A small β-barrel poses an awkward chemical problem for a binder: its exposed strands mix aromatic rings, which favor burial, with charged side chains and backbone groups, which need new partners when they lose water. The target here is a cold-shock protein, and the binder is a nanobody (VHH). The structures and binding effects described, however plausible, are all computed predictions and have not been measured.

Target sequence: MASTKGTIKRLVTAKGFGFIAAEDGSEYFFHQSACTSTPFDELREGQAVTFDKGQGPKGPRGENVRPA

Starting nanobody: QVQLQESGGGLVQPGGSLRLSCAASGFTISDYAMNWVRQAPGEGREWVSSITRSDGTTYYADSVKGRFTIARDNVKNTLYLLMDSLKSDDTAVYYCARGEGDVLGPLELYDSWGQGTQVTVSS

Folding the sequences together gives this model.
């Protein structure tokens, strides 16, 4: 599985994005559109998640963010 | 104080190669995600490549994948962009940039930028 584990570090709920502190020490931006199976609004700071390392046209980002 | 200084740009023929350097001071390059961005005349900024702080995983825009290589030298505290098989579409000012903290994300989130180095690929 290519999934990465992490913890929701910060949510900018009004703008629809957040950041994940990944287990490898990196911090990934993710947009609410990456929350395909679980609504972005149900995520909480400090919550354990899994995600895929991806990229968009503007750079790296988290994809398929979901509760661990 | 944080500073980034690009060098190595110049005029090159199509099919040629260049190595860009980005000397960092005021911080340790291996503690941050590092990025290359370019801006062609009359265009907005375009993300080119990133390298992670942790394991050095690299990312490349589709337009440069297979031709460009991002690398870092932690002893020299320097980021590199090795550019091969250059095309006229690669003509741009190239900037290195540091991610905010160790953040991987879009270029709007970068907190420190160099002054840029011009790359011109003449046909």
């Amino acid at each position: 599985m290519a999934s990465t584990k992490g913890t929701i570090k910060r949510l900018v709920t009004a703008k629809g994005f957040g950041f994940i502190a990944a287990e490898d020490g990196s911090e990934y931006f993710f947009h609410q559109s990456a929350c395909t199976s679980t609504p972005f609004d149900e995520l909480r700071e400090g919550q354990a998640v899994t995600f895929d390392k991806g990229q968009g046209p503007k750079g790296p980002r988290g994809e398929n963010v979901r509760p661990a | 104080q944080v500073q980034l200084q690009e060098s190595g740009g110049g005029l090159v023929q199509p099919g040629g190669s260049l190595r860009l350097s980005c000397a960092a001071s005021g911080f340790t390059i291996s503690d941050y995600a590092m990025n290359w961005v370019r801006q062609a005349p009359g265009e907005g900024r375009e993300w080119v490549s990133s390298i992670t702080r942790s394991d050095g995983t690299t990312y490349y825009a589709d337009s440069v994948k297979g031709r460009f290589t991002i690398a870092r030298d932690n002893v020299k505290n320097t980021l590199y962009l090795l550019m091969d098989s250059l095309k006229s579409d690669d003509t741009a000012v190239y900037y290195c940039a540091r991610g905010e903290g160790d953040v991987l994300g879009p270029l709007e989130l970068y907190d420190s930028w160099g002054q840029g180095t011009q790359v011109t690929v003449s046909s």

Numbering runs sequentially along each chain, without an antibody scheme, and residues belong to the binder unless assigned to the target.

In the starting model, CDR3 pairs with a target strand through backbone hydrogen bonds from Asp102 and Leu104, while Val103, Pro106 and Leu109 between them cover target Phe19 and Phe29. CDR2 reaches target Asp24, Gly25, Tyr28 and Pro60, and framework Trp47 lies against the target turn around Lys58. Each step makes one or two replacements in the template, meaning the best design so far, and is judged against it.

Predicted binding to the target under D102N/V103L is roughly preserved. Asp102 places a negative charge near target Glu27. The neutral Asn keeps the backbone hydrogen bond to that residue, adds another to the backbone of target Gly25, and rests against target Ser26 and Glu27. Leu103 still touches target Phe19 but gives up valine's contact with Glu27. Gains and losses may cancel, and the template stays as it is.

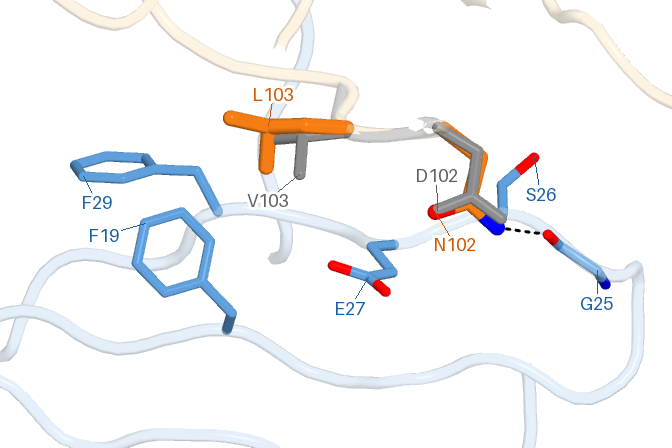
D102N/V103L near target Phe19, Gly25, Ser26 and Glu27, with old side chains in gray, new ones in orange and target residues in blue. The close-ups each come from a single predicted structure, whose polar contacts are dashed; the text counts only contacts that most of the models share.

Scoring of S50N/P106R against the target places it below the template in predicted binding. Ser50 in CDR2 sits against target Pro60, and Pro106 in CDR3 against target Phe29. Larger polar groups may suit these nonpolar surfaces poorly, but the variant cannot be placed reliably, so its contacts are unknown. Neither replacement is kept.

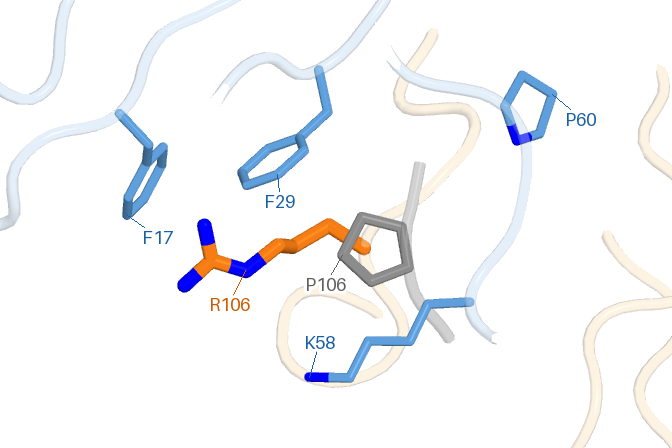
P106R with target Phe17, Phe29, Lys58 and Pro60.

When introduced into this binder, T52N/G99A is predicted to improve binding. Thr52 in CDR2 only grazes target Tyr28, whereas the longer Asn reaches it with a hydrogen bond. Position 99 in CDR3 has no lasting target contact as Gly or Ala, though a methyl group could restrain the loop. Elsewhere, Asp55 gains a salt bridge to target Lys53, and Pro106 meets target Lys58. Either replacement could be responsible, and both enter the template.

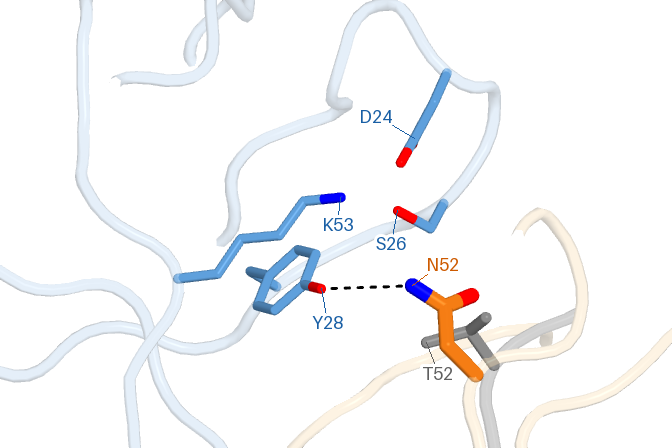
T52N with target Asp24, Ser26, Tyr28 and Lys53.

The expected effect of V103Y is that binding gets much weaker. Both Val and Tyr at this CDR3 position lie against target Phe19 and Glu27, so the contacts alone do not explain the loss. A phenol ring may simply be too bulky beside the paired strands. Val103 stays.

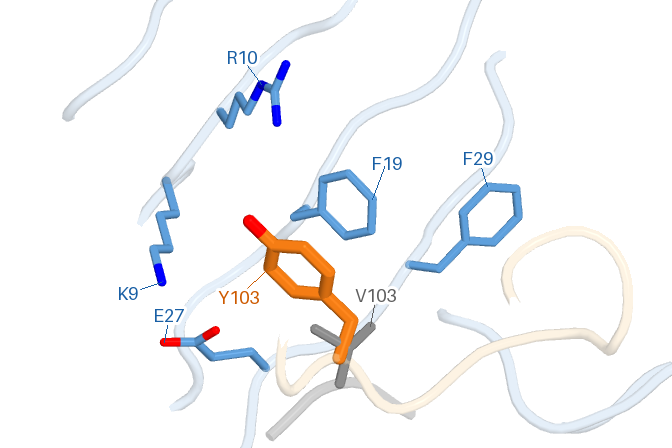
V103Y with target Arg10, Phe19, Glu27 and Phe29.

What is modeled next is I29F/Y59W, and it appears to enhance binding. Tyr59 in CDR2 hydrogen-bonds to target Tyr28 and touches target Pro60. Trp spreads its larger ring across target Tyr28, Lys53 and Pro60 and bonds to the backbone of target Gly54, although Asn52 loses its bond to target Tyr28. Binder position 29, in CDR1, makes no persistent contact before or after. The indole is thus the likelier cause, but this step does not isolate it. Both replacements are carried forward.

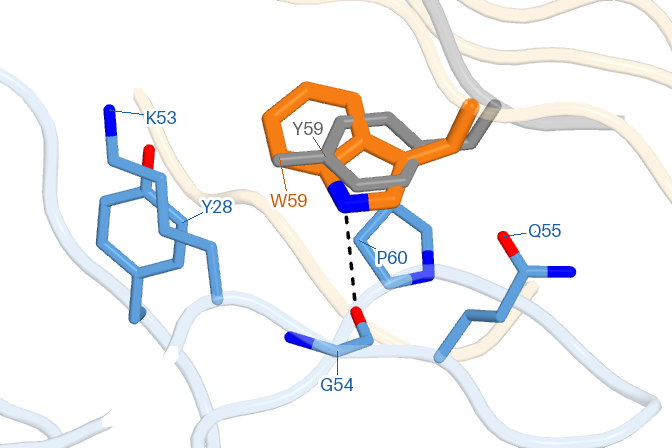
Y59W with target Tyr28, Lys53, Gly54 and Pro60.

Computed binding under D102R/L109A is severely impaired. In the template's CDR3, Asp102 pairs its backbone with target Glu27, and Leu109 covers target Phe19 and Phe29. No dependable arrangement emerges for the variant. Ala would cover less aromatic surface and Arg may be hard to accommodate, but their shares cannot be separated. The template is unchanged.

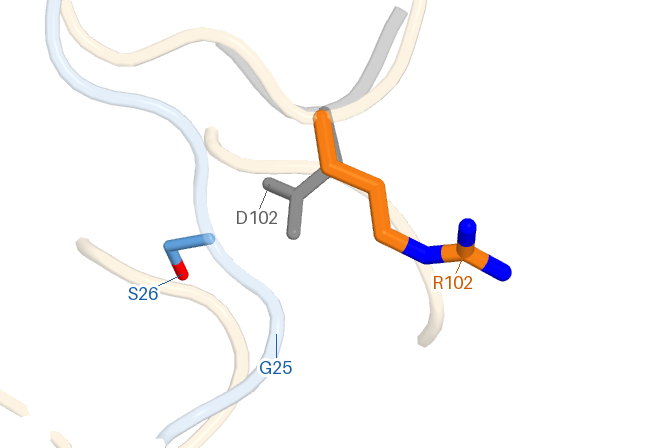
D102R with target Gly25 and Ser26.

The prediction for E108Y/L109P places it far below the template. Glu108 in CDR3 forms a salt bridge with target Lys58 that neutral Tyr cannot reproduce. Pro at 109 removes the leucine lying on target Phe19 and Phe29 and restricts the backbone. Either could explain the result, though the variant's position on the target is too uncertain to tell. The pair is set aside.

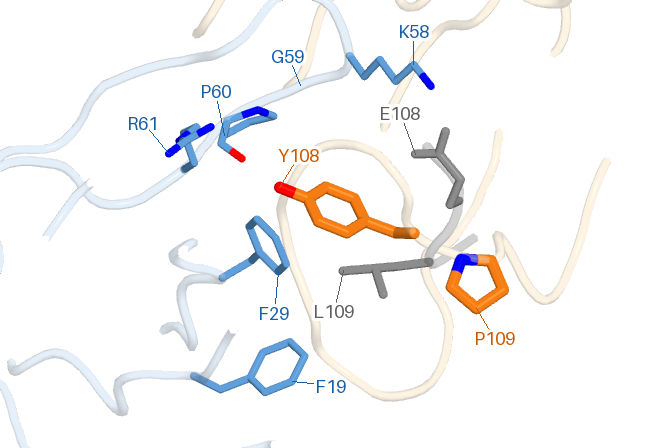
E108Y/L109P laid onto the template's pose, with target Phe19, Phe29 and Lys58.

When introduced into CDR3, L104V/G105V greatly impairs modeled binding. Val104 retains leucine's backbone bonds to target Glu27 and Phe29 and its contacts with target Tyr28 and Pro60. Gly105 only brushes the target, whereas Val105 presses on target Phe29. Leu107 gains contact with target Lys58, but Val103 leaves target Phe19. A side chain at 105 may displace the loop, although shortening residue 104 could also matter. Neither is retained.

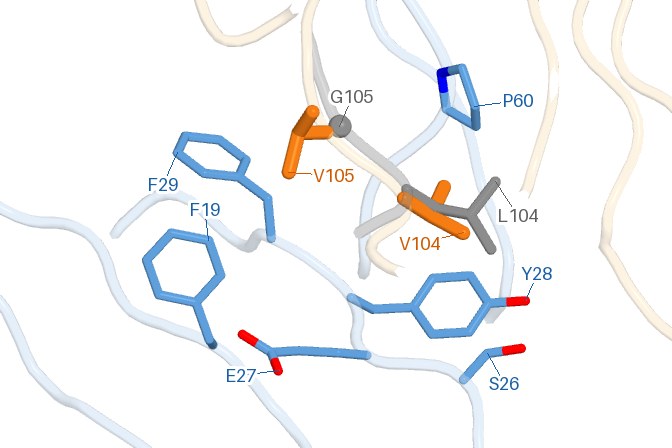
L104V/G105V with target Phe19, Glu27, Tyr28, Phe29 and Pro60.

The predicted effect of G105S/L109I is that binding gets much weaker. Even the small Ser105 comes up against target Phe29, while Ile109 keeps target Phe19 and loses leucine's contact with Phe29. The loop may need glycine's backbone freedom, leucine's shape, or both, so a new contact need not be a gain. The template keeps Gly105 and Leu109.

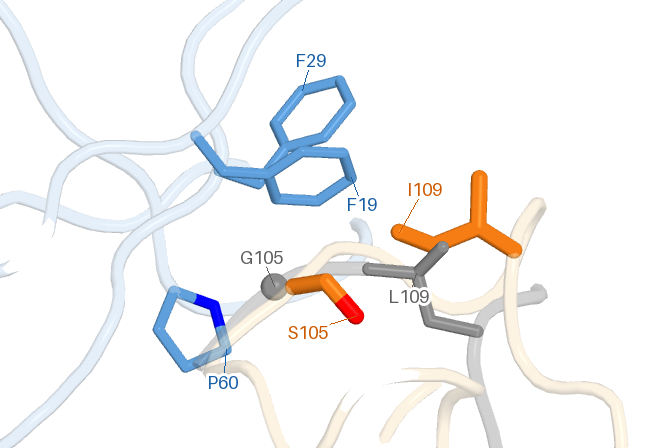
G105S/L109I with target Phe19, Phe29 and Pro60.

The replacement modeled in this step is R53S, and it appears to enhance binding. Arg53 in CDR2 touches target Gly25 and hydrogen-bonds to its backbone, whereas Ser53 holds no regular contact. Its neighbor Ser54, however, now rests on target Asp24 and gains a hydrogen bond to it, while Leu109 slips off target Phe29. Removing a long, flexible side chain may let CDR2 settle more favorably. Ser53 joins the template.

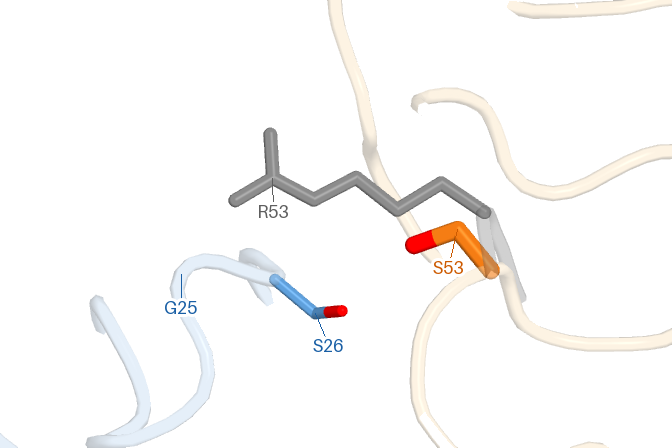
R53S with target Gly25 and Ser26.

Binding under G105Q/E108S is predicted to be badly impaired. Gln puts a long side chain where Gly105 skims target Phe29 and the target stretch from Lys58 to Pro60. Ser removes the charge with which Glu108 pairs with target Lys58. Crowding and a lost salt bridge are both reasonable explanations, but there is no trustworthy structure in which to check them. Both replacements are dropped.

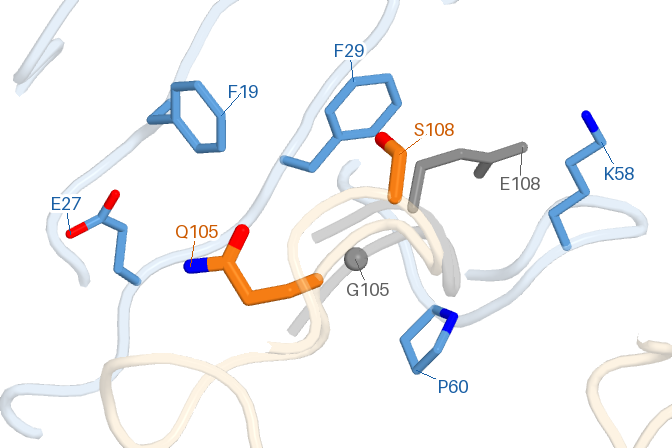
G105Q/E108S laid onto the template's pose, with target Phe29, Lys58 and Pro60.

Scoring of V103A puts its predicted binding far below that of the template. Ala still touches target Glu27 but no longer reaches target Phe19, and Asp102 loses contact with target Ser26. Valine's two methyl groups probably matter because they cover the aromatic ring. Taken with V103Y, this suggests a size window with penalties on both sides. Val103 remains.

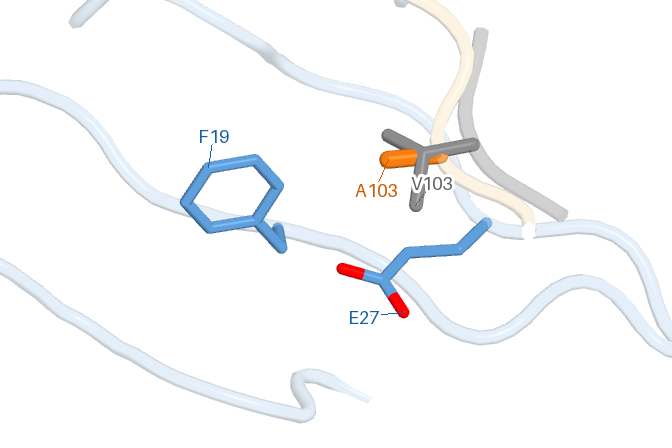
V103A with target Phe19 and Glu27.

When introduced into the template, W59Y/P106E sharply impairs computed binding. Tyr59 recovers its hydrogen bond to target Tyr28 and keeps target Pro60, but lacks tryptophan's packing against target Tyr28 and Gln55 and its bond to target Gly54. Glu106 touches target Phe29 and Lys58 as proline does, and adds a salt bridge to target Arg61. Leu109 regains target Phe29, while Asp55 parts from target Lys53 and Asp102 from target Ser26. The new ion pair apparently cannot offset losing the indole, the rigid proline, or both. The template stands.

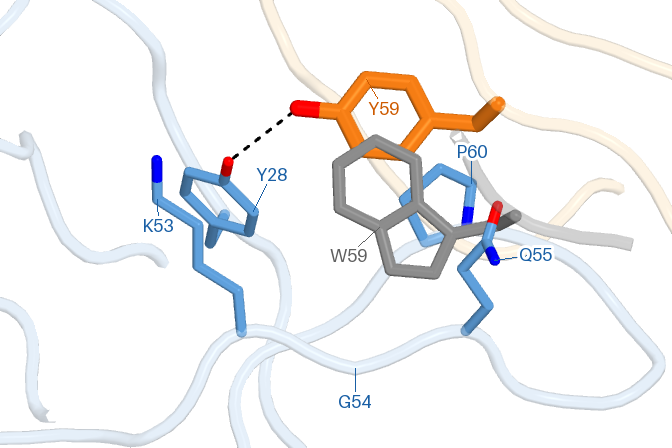
W59Y with target Tyr28, Gly54, Gln55 and Pro60.

The expected effect of S54R/D102G is that binding gets stronger. Ser54 contacts only target Asp24; Arg gives up the hydrogen bond there but stretches along target Asp24, Gly25 and Ser26. Gly102 loses aspartate's contact with target Ser26 and its backbone bond to target Glu27, which it now scarcely meets. Leu109 returns to target Phe29. Both replacements make the binder more positive beside an acidic stretch, and Gly may also leave room for Arg. They enter the template together.

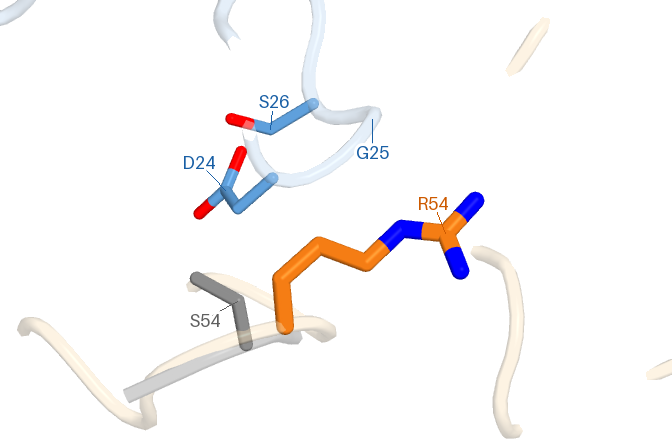
S54R with target Asp24, Gly25 and Ser26.

What is modeled here is S50D/R54P, and it appears to weaken binding greatly. Asp would bring a charge to where Ser50 meets the nonpolar ring of target Pro60. Pro would remove arginine's reach along target Asp24 to Ser26 and constrain CDR2. These remain inferences, since the model finds no convincing placement for the variant. Neither replacement goes forward.

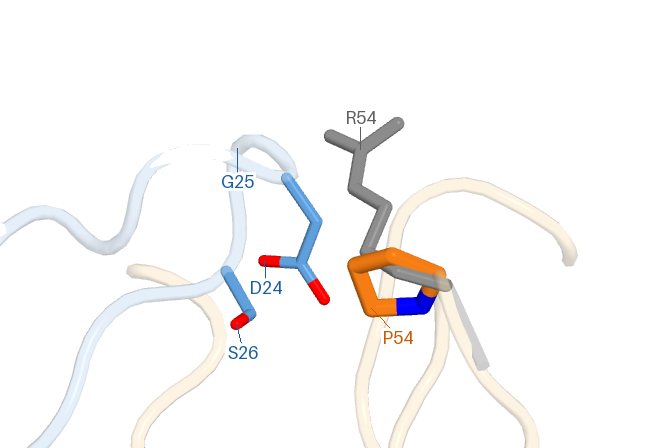
R54P laid onto the template's pose, with target Asp24, Gly25 and Ser26.

Predicted binding under G102K is strongly impaired. Lys might seem a natural partner for target Glu27, yet like Gly it hardly touches that residue. Meanwhile Arg54 loses target Gly25 and Ser26, perhaps because the two long cations crowd or repel each other. Adding positive charge near an acidic patch is therefore not sufficient, and Gly102 stays.

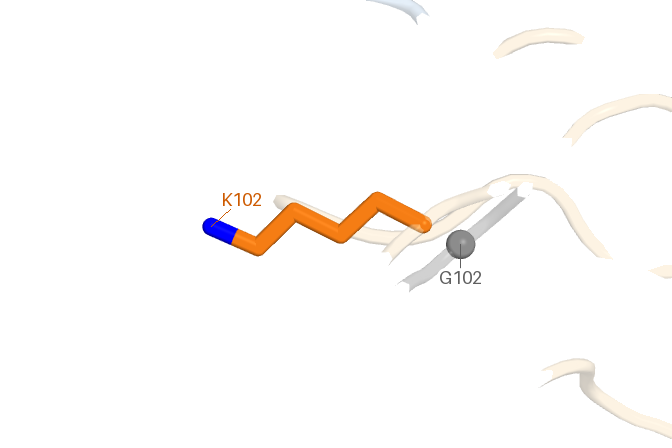
G102K, with no target residue near enough to be drawn.

The calculation places P106L far below the template. Pro106 lies against target Phe29 and Lys58, and Leu exchanges the lysine for target Phe19. Leu107 loses its backbone hydrogen bond to target Lys58, and Arg54 loses target Gly25 and Ser26. New hydrogen bonds from Asn52 to target Asp24 and Ser26, and from Thr57 to target Lys53, do not compensate. Proline probably supplies a loop shape that hydrophobicity alone cannot, and it is kept.

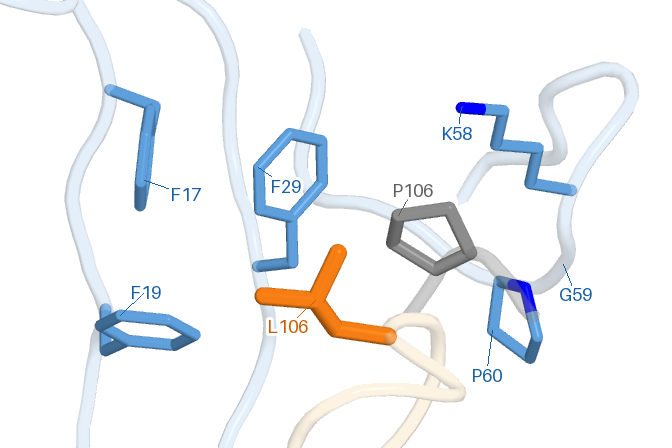
P106L with target Phe17, Phe19, Phe29 and Lys58.

When introduced into this binder, V103I has little effect on predicted binding. Ile touches target Phe19 and Glu27 just as Val does. It is likewise β-branched and only one carbon larger, which fits a preference for a medium aliphatic side chain. The template retains Val.

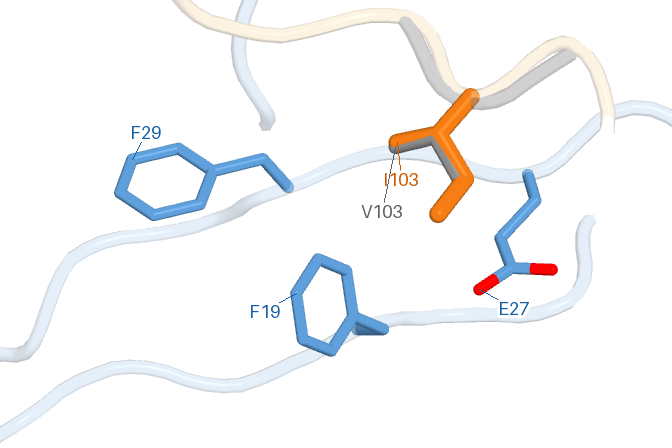
V103I with target Phe19, Glu27 and Phe29.

The best design overall carries I29F/T52N/R53S/S54R/Y59W/G99A/D102G. It is predicted to bind far better than the starting nanobody, and its interface is modeled with confidence.

Final sequence: QVQLQESGGGLVQPGGSLRLSCAASGFTFSDYAMNWVRQAPGEGREWVSSINSRDGTTWYADSVKGRFTIARDNVKNTLYLLMDSLKSDDTAVYYCARAEGGVLGPLELYDSWGQGTQVTVSS

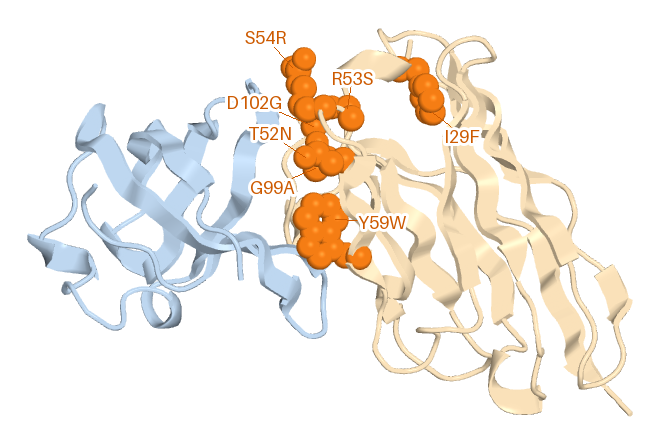
The whole final complex, with the target in pale blue, the binder in pale orange and side chains that differ from the start as orange spheres.

Against this target, the predictions favor a CDR3 that pairs with the exposed strand and covers the neighboring aromatic rings. Leu104 supplies backbone bonds to target Glu27 and Phe29, and position 103 needs a medium aliphatic group, such as Val or Ile, on target Phe19. Pro106 and Leu109 cover target Phe29, while the Leu107 backbone and the Glu108 carboxylate hold target Lys58. The evidence is clearest at 103 and 106, where single replacements are tested; positions 104, 105, 108 and 109 change only in pairs.

In CDR2, the predictions favor Trp59 across target Tyr28, Gln55 and Pro60, with framework Trp47 and Tyr60 also engaging that turn. They favor small Ser residues at 50 and 53, Asn52 hydrogen-bonded to target Tyr28, and Arg54 along target Asp24 to Ser26 in combination with Gly102. Asp55 adds a salt bridge to target Lys53. The models argue against Ala or Tyr at 103, Lys at 102 alongside Arg54, and replacing Pro106. Less directly, they also discourage any side chain at 105, larger polar groups at 50, and giving up Glu108 or Leu109.